Student: The target is the head-tail connector protein: MNMYIDYEFYSALGGEIPQDEFNKYAIRATKYIDYNTFNRIEEVTEEIKIATCEIADLIYKSNLEGNKEVQSESIGSHSVTYSTNNKTIEQKAYDILKMYLDSDLLYRGV

The starting antibody Fv, numbered sequentially along each chain, is: VH: QVQLVQSGAEVKKPGASVKVSCKASGYNFAKSATNWMRQAPGQGLEWMGWIFHYRNNTKYADKFQGRVTFTLDTSISTAYMELSRLRSDDTAVYYCARGEKYFSLLHYWGQGTLVTVSS VL: DVVMTQSPLSLPVTLGQPASISCRSSQSVLDFDGNNYLHWYLQKPGQSPQLLIYKASNRASGVPDRFSGSGSGTDFTLKISRVEAEDVGVYYCMQSLNLRFTFGQGTKLEIK

The two are predicted to dock like this:
């Protein structure tokens, strides 16, 4: 399993994801980090682990709110605002990366 | 440069409370965590717990659970440790500390705050 | 809680001679990520502690290369290849696995 965090570390930081769902979001957060760092991470620092926890929570909270809004809005005439805010979620996730990770890891090259 | 500057020494009576401050500079306070330790005279280091600044969540060592509270004032980059119902065996130097890449590493330490509890 | 046991507790050493300090944990501090969450600190007389070695074997910035750490799981060693006068103080191991921290009792290094 390719994750930067385990449940014990995540839970110690007060994470909100239930244990039986944790791996799904930890894997997604890890993949998001690897993608945006171009697989440059060689040393898993606790700053990277903290960023992974925060991104996992962000994805979980967004999906919980998105599922809730989609379920309630699919019956009504209103569009789901949070489903159109995928760029806002991605921006928040990238802001977390910028907060914790060295700029060398985020540099796009060329 | 990273600096942690603690409040000055205090003398307290048994049953009182003490609040030690730890003012931080030279790093992003919001992404950090503050660890609290103490060292009784002639004794070893003892971890009291930590506060994670982004979530404002805490973990306390079992020995201090129910007597210690960690808080923050992010507007002045300051962490606080409050210990209540003081006893004479709470006499110690209290330290704050933080790390660079590892929140659990204690790379930067405050100068220490002597708290003396005497009748 | 994970109990950290240091040996010896008092370590008189002749200047220029090697020194070795043992630290043993009651449970493994090797995480699933392959890292040993075991660190070494020095508290010089009248000073705050300072980090020497992190994750068992990595020297902190500015730490002389005469200091080295080794070990894995439950059994760890700090070595000083040649003790100098400025190495006097109390050495602590500390484990941080799952963000619950425990210090060893300390080893007082003195020049005899």
């Amino acid at each position: 399993m390719n994750m930067y965090i385990d449940y014990e570390f995540y839970s110690a930081l007060g994470g909100e994801i239930p244990q039986d769902e944790f791996n799904k979001y930890a894997i997604r957060a890890t993949k998001y980090i690897d993608y945006n760092t171009f697989n440059r991470i060689e040393e898993v620092t606790e700053e990277i682990k903290i960023a992974t926890c925060e991104i996992a929570d962000l994805i979980y909270k967004s999906n919980l709110e998105g599922n809730k809004e989609v379920q309630s809005e699919s019956i009504g005439s209103h569009s789901v605002t949070y489903s159109t805010n995928n760029k806002t979620i991605e921006q928040k996730a990238y802001d977390i990366l910028k907060m914790y990770l060295d700029s060398d890891l985020l540099y796009r090259g060329v | 440069q990273v600096q942690l500057v603690q409040s000055g020494a205090e003398v307290k009576k048994p049953g009182a409370s003490v609040k030690v401050s730890c003012k931080a500079s030279g790093y992003n306070f919001a992404k950090s965590a503050t660890n609290w330790m103490r060292q009784a005279p002639g004794q070893g280091l003892e971890w009291m717990g930590w506060i994670f600044h982004y979530r404002n969540n805490t973990k306390y060592a079992d020995k201090f659970q129910g007597r210690v509270t960690f808080t923050l004032d992010t507007s002045i980059s300051t962490a606080y440790m409050e210990l209540s119902r003081l006893r004479s065996d709470d006499t110690a130097v209290y330290y704050c500390a933080r790390g660079e890449k590892y929140f659990s590493l204690l790379h930067y330490w405050g100068q220490g705050t002597l708290v003396t509890v005497s009748s | 809680d994970v109990v950290m046991t240091q040996s010896p507790l008092s370590l008189p050493v002749t200047l220029g001679q090697p020194a070795s300090i043992s630290c043993r944990s009651s449970q493994s501090v090797l995480d699933f990520d392959g890292n040993n969450y075991l660190h070494w600190y020095l508290q010089k007389p009248g000073q705050s502690p300072q980090l020497l070695i992190y994750k068992a074997s990595n020297r902190a910035s500015g730490v002389p290369d005469r200091f080295s750490g080794s070990g894995s799981g439950t059994d760890f060693t700090l070595k000083i290849s040649r003790v100098e006068a400025e190495d006097v103080g109390v050495y602590y191991c500390m484990q941080s696995l799952n963000l619950r921290f425990t210090f060893g009792q300390g080893t007082k290094l003195e020049i005899k």

Tutor: All structures and outcomes here are computed predictions, unverified by measurement.

Student: How do heavy-chain K to H at position 101 and S to K at 104, with light-chain L to Y at 99, affect affinity?

Tutor: Predicted affinity falls sharply. Originally, heavy-chain K101 and S104 hydrogen-bond to target E46, while light-chain L99 rests against target F9, A12 and L13. Larger residues may crowd these sites, but the variant has no reliable pose to confirm that.

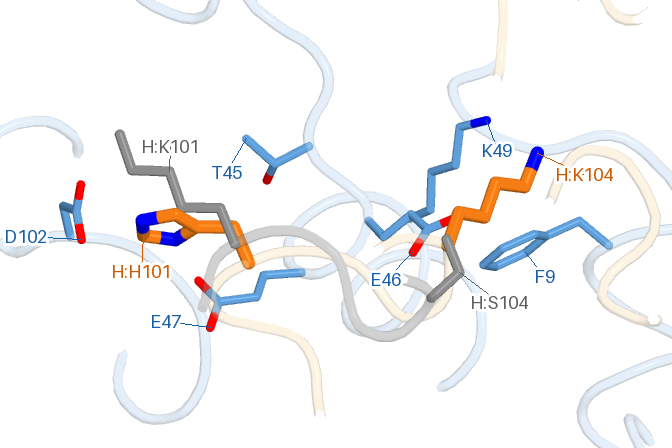
Heavy-chain K to H at 101 and S to K at 104, overlaid on the earlier pose, with old side chains gray, new ones orange and target residues, including E46 and E47, blue. Each close-up shows one of several predicted models, with close polar atoms joined by dashes; only those that persist from model to model count as bonds in the text.

Student: Can heavy-chain Y to P at position 54, Y to P at 102 and F to I at 103 out-bind the starting design?

Tutor: Yes, in the prediction, making this the running best. Heavy-chain 54 exchanges target E54 for Y100, keeping M99. Heavy-chain 102 leaves target E43 and T45 to lie against E46, E47 and I50, while 103 loses target L13 but keeps I50 and its backbone bond to E46. Heavy-chain K101 trades its backbone bonds for a salt bridge to target E47. Proline may stiffen the loops helpfully, though no swap is isolated.

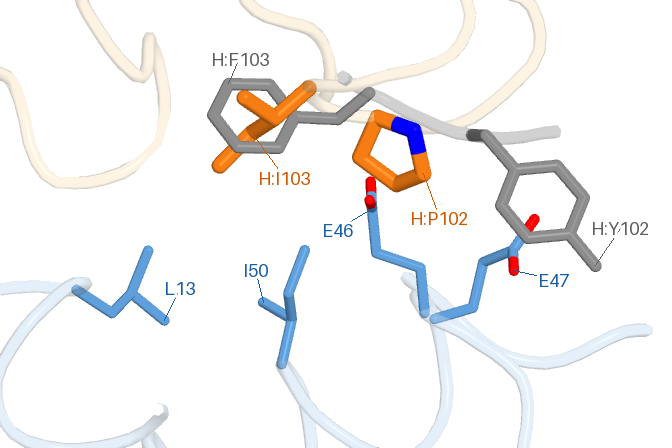
Heavy-chain Y to P at 102 and F to I at 103 near target E46 and I50, with the old binder overlaid on the new pose.

Student: Should I prioritize heavy-chain N to Y at position 57, with light-chain Y to N at 37 and N to S at 98?

Tutor: No, modelled binding falls. Light-chain S98 gains a hydrogen bond to target E8, but light-chain 37 loses one to target K49. Heavy-chain 57 abandons the target L13 backbone for E54, and heavy-chain R55 loses its salt bridge to target D57. The losses plausibly outweigh the gains.

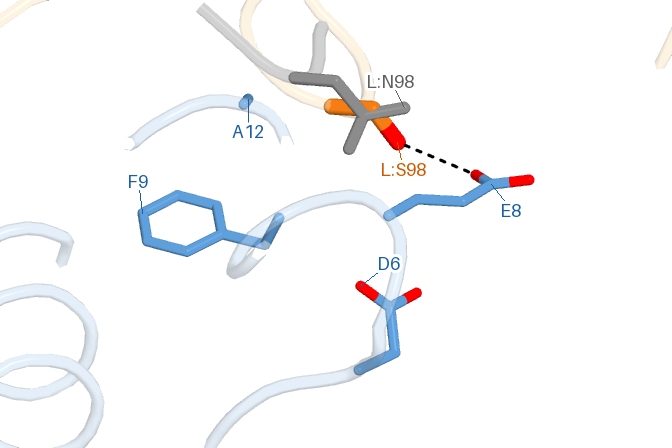
Light-chain N to S at 98 beside target E8 and F9.

Student: What is the effect of heavy-chain N to E at position 57, with light-chain N to I at 35 and N to K at 98?

Tutor: Computed affinity drops steeply. Beforehand, heavy-chain N57 bonds to the target L13 backbone, light-chain N35 grazes target V44, and light-chain N98 meets target E8. The variant cannot be placed confidently, so the cause is unclear.

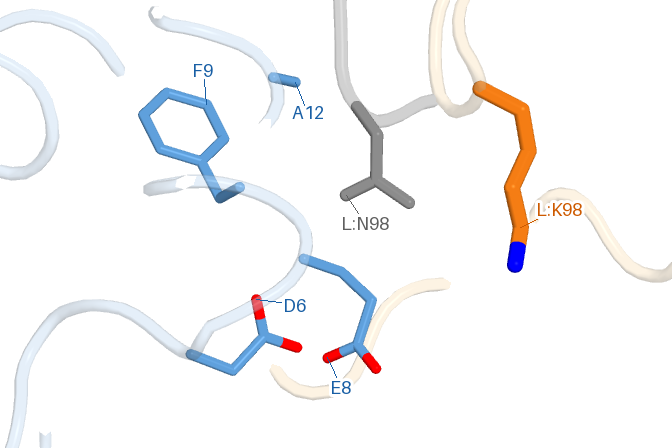
Light-chain N to K at 98, overlaid on the earlier pose near target D6 and E8.

Student: Can heavy-chain R to Y at position 55, with light-chain D to L at 31 and N to Y at 98, beat the running best?

Tutor: No, it is predicted to fall far short, with no dependable pose. The swaps remove the charges behind two salt bridges, heavy-chain R55 to target D57 and light-chain D31 to target K49, which may contribute.

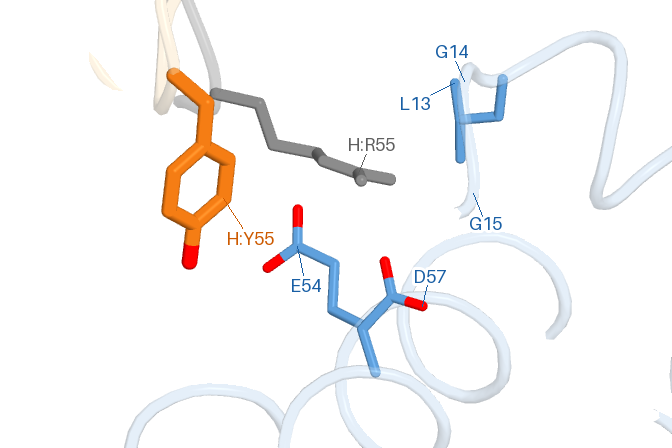
Heavy-chain R to Y at 55, overlaid on the earlier pose near target E54 and D57.

Student: Does a variant with heavy-chain H to L at position 53, K to S at 101 and S to T at 104 deserve priority?

Tutor: Yes, expected binding rises, and it becomes the running best. Heavy-chain 101 trades its salt bridge with target E47 for a hydrogen bond to E46. Heavy-chain T104 keeps serine's hydroxyl and both bonds to target E46, while heavy-chain 53 has no steady contact either way. Small hydroxyl groups may suit that carboxylate, but the credit belongs to the set.

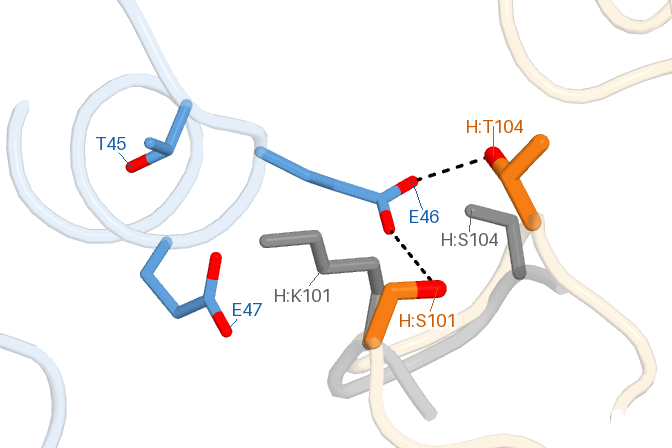
Heavy-chain K to S at 101 and S to T at 104 beside target E46 and E47.

Student: What do heavy-chain F to Y at position 52 and N to V at 57 do to affinity?

Tutor: Predicted affinity increases, so both carry forward. Heavy-chain 52 stays against target I50. Heavy-chain V57 gives up the bond to the target L13 backbone but still touches that leucine, a reasonable partner for nonpolar valine. Heavy-chain R55 adds a salt bridge to target E54, while heavy-chain S101 loses its bond to target E46. Either swap could be responsible.

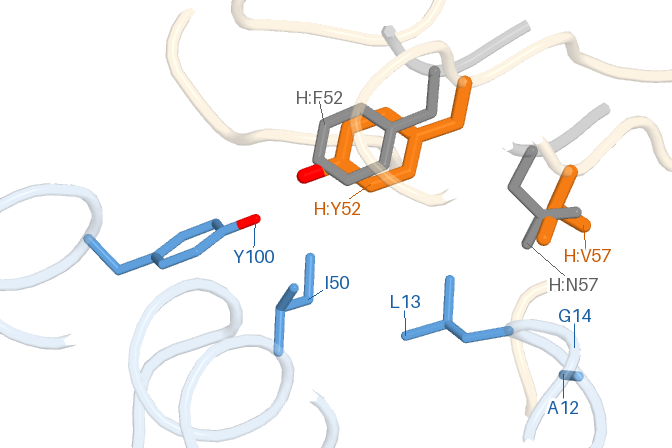
Heavy-chain N to V at 57 and F to Y at 52 near target L13 and I50.

Student: Can heavy-chain S to T at position 101 and P to D at 102 out-bind the running best?

Tutor: No, modelled binding is far weaker, and the pose is uncertain. Heavy-chain P102 sits against target E46, E47 and I50, with heavy-chain S101 brushing both glutamates. An aspartate there may be repelled.

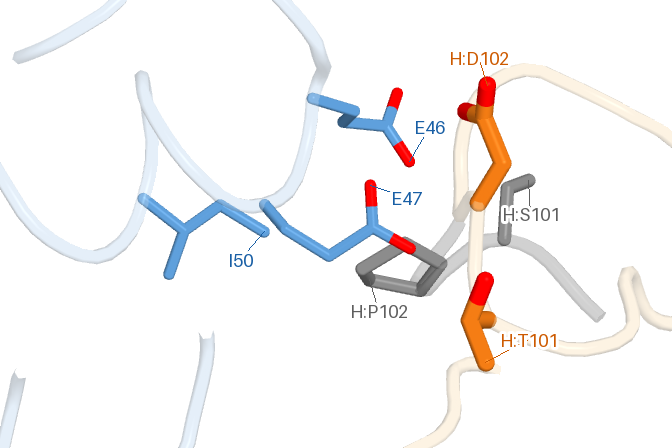
Heavy-chain P to D at 102 and S to T at 101, overlaid on the earlier pose near target E46, E47 and I50.

Student: Should I prioritize light-chain L to V at position 30, D to S at 31 and N to K at 35?

Tutor: There is no particular reason to; predicted binding is about unchanged, and the running best stays. Light-chain 31 loses its salt bridge to target K49 but also escapes the like charge of target D6, so the effects may cancel. Light-chain 35 loses its bond to the target V44 backbone, and light-chain 30 still makes no steady contact.

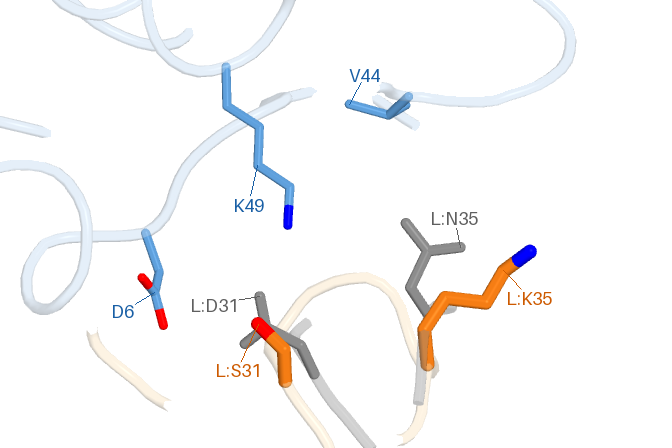
Light-chain D to S at 31 and N to K at 35 near target D6, V44 and K49.

Student: Evaluate heavy-chain T to Y at position 104, with light-chain F to H at 32 and L to M at 99.

Tutor: Computed affinity decreases greatly. Heavy-chain Y104 reaches target F9 but loses the side-chain bond to E46. Light-chain H32 bonds to target D6 but lets go of M3 and I5, while light-chain M99 keeps leucine's partners. Light-chain contacts with target V44 also vanish. Losing a well-placed hydroxyl and nonpolar packing may explain the drop.

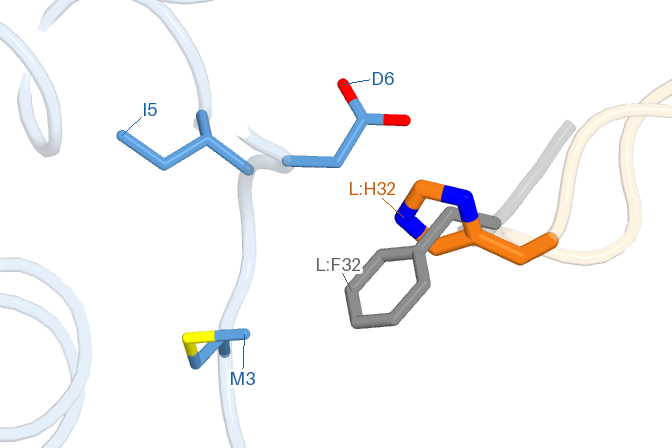
Light-chain F to H at 32 beside target M3, I5 and D6.

Student: Can heavy-chain R to S at position 55 and K to Y at 59, with light-chain N to D at 98, outdo the running best?

Tutor: No, it falls far behind in predicted binding and has no trustworthy pose. Serine cannot reproduce the salt bridges from heavy-chain R55 to target E54 and D57. Replacing heavy-chain K59 against target A12, or adding an acid near target D6 and E8, could also hurt.

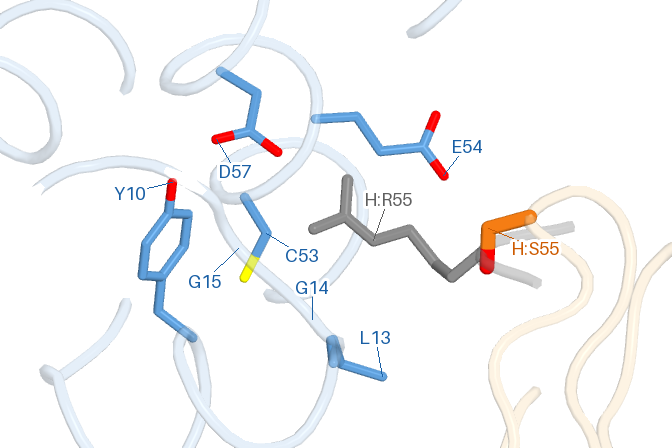
Heavy-chain R to S at 55 near target L13, E54 and D57.

Student: Should I favor heavy-chain L to D at position 105, with light-chain L to V at 30 and Y to E at 37?

Tutor: Not especially; expected binding is similar, so none carries forward. The first two positions have no steady contact before or after. Light-chain E37 only skims target K49, where tyrosine makes a hydrogen bond, and light-chain K55 loses its salt bridge to target E43. Those links appear dispensable here.

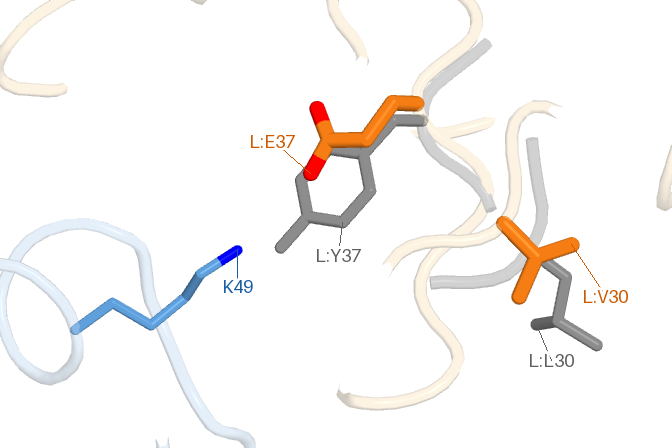
Light-chain Y to E at 37 and L to V at 30, with target K49.

Student: How does affinity respond to heavy-chain P to G at position 102 and light-chain F to I at 32?

Tutor: The prediction shows no discernible effect, and the running best stands. Light-chain I32 still covers target M3, I5 and D6, suggesting a ring is unnecessary. Heavy-chain G102 loses most of proline's packing, perhaps offset by a new hydrogen bond from heavy-chain S101 to target E47.

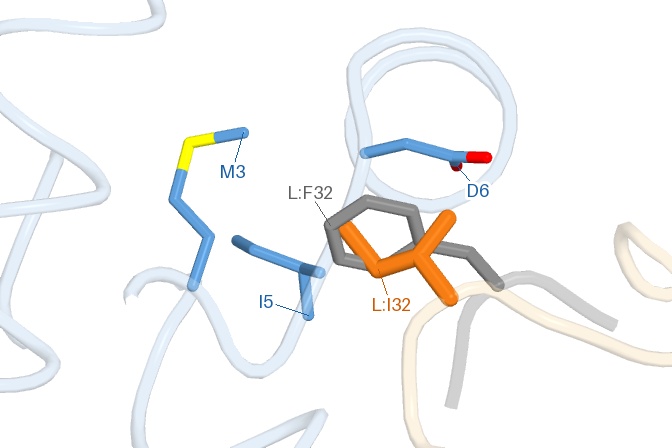
Light-chain F to I at 32 beside target M3, I5 and D6.

Student: Can heavy-chain P to E at position 54 and I to A at 103, with light-chain Y to I at 37, out-bind the running best?

Tutor: No, computed binding is much weaker, with no clear pose. The new glutamate would lie near target E54, inviting repulsion. Alanine might unsettle the backbone bond from heavy-chain 103 to target E46, and light-chain I37 lacks the hydroxyl that bonds to target K49. Their shares cannot be separated.

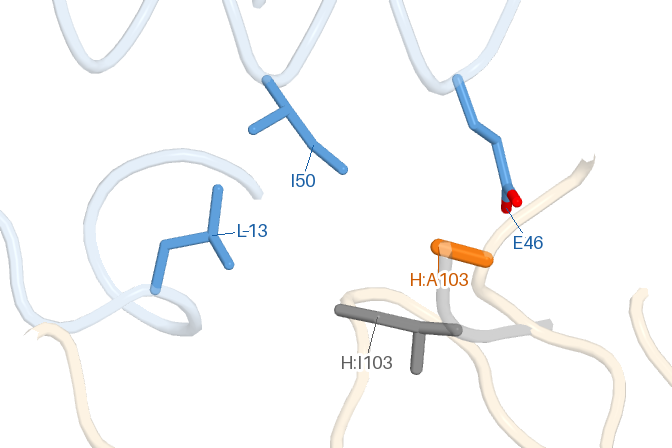
Heavy-chain I to A at 103 near target L13, E46 and I50.

Student: Which design is best overall?

Tutor: The one carrying heavy-chain Y52, L53, P54, V57, S101, P102, I103 and T104, with the light chain unchanged. It is predicted to bind far better than the start: VH: QVQLVQSGAEVKKPGASVKVSCKASGYNFAKSATNWMRQAPGQGLEWMGWIYLPRNVTKYADKFQGRVTFTLDTSISTAYMELSRLRSDDTAVYYCARGESPITLLHYWGQGTLVTVSS VL: DVVMTQSPLSLPVTLGQPASISCRSSQSVLDFDGNNYLHWYLQKPGQSPQLLIYKASNRASGVPDRFSGSGSGTDFTLKISRVEAEDVGVYYCMQSLNLRFTFGQGTKLEIK

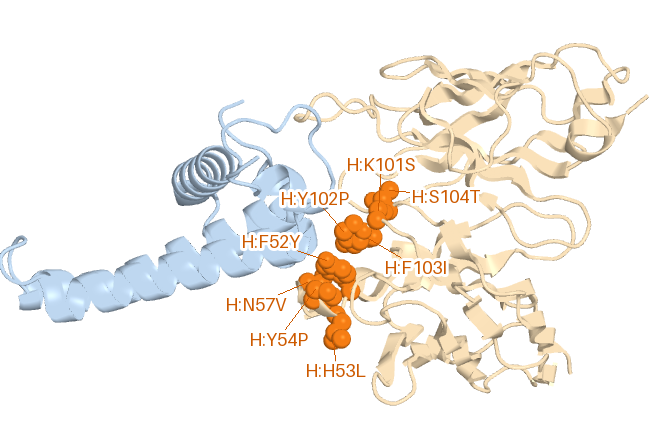
The final complex, with the target pale blue, the binder pale orange and side chains that differ from the start as orange spheres.

Student: What does this target want from a binder?

Tutor: The predictions favor arginine at heavy-chain 55 for target E54 and D57, and a small hydroxyl residue at heavy-chain 104 that joins the loop backbone in holding target E46. They favor compact, uncharged residues at heavy-chain 102, plus nonpolar packing: heavy-chain Y52 on target I50, heavy-chain V57 on target L13, light-chain L99 on target F9, A12 and L13, and light-chain F32 or I32 on target M3 and I5. Individual light-chain links to target K49 and E43 seem more negotiable.

With the caution that every swap comes in a group, the predictions argue against acids at heavy-chain 54 or 102, bulk at heavy-chain 104, and giving up heavy-chain R55.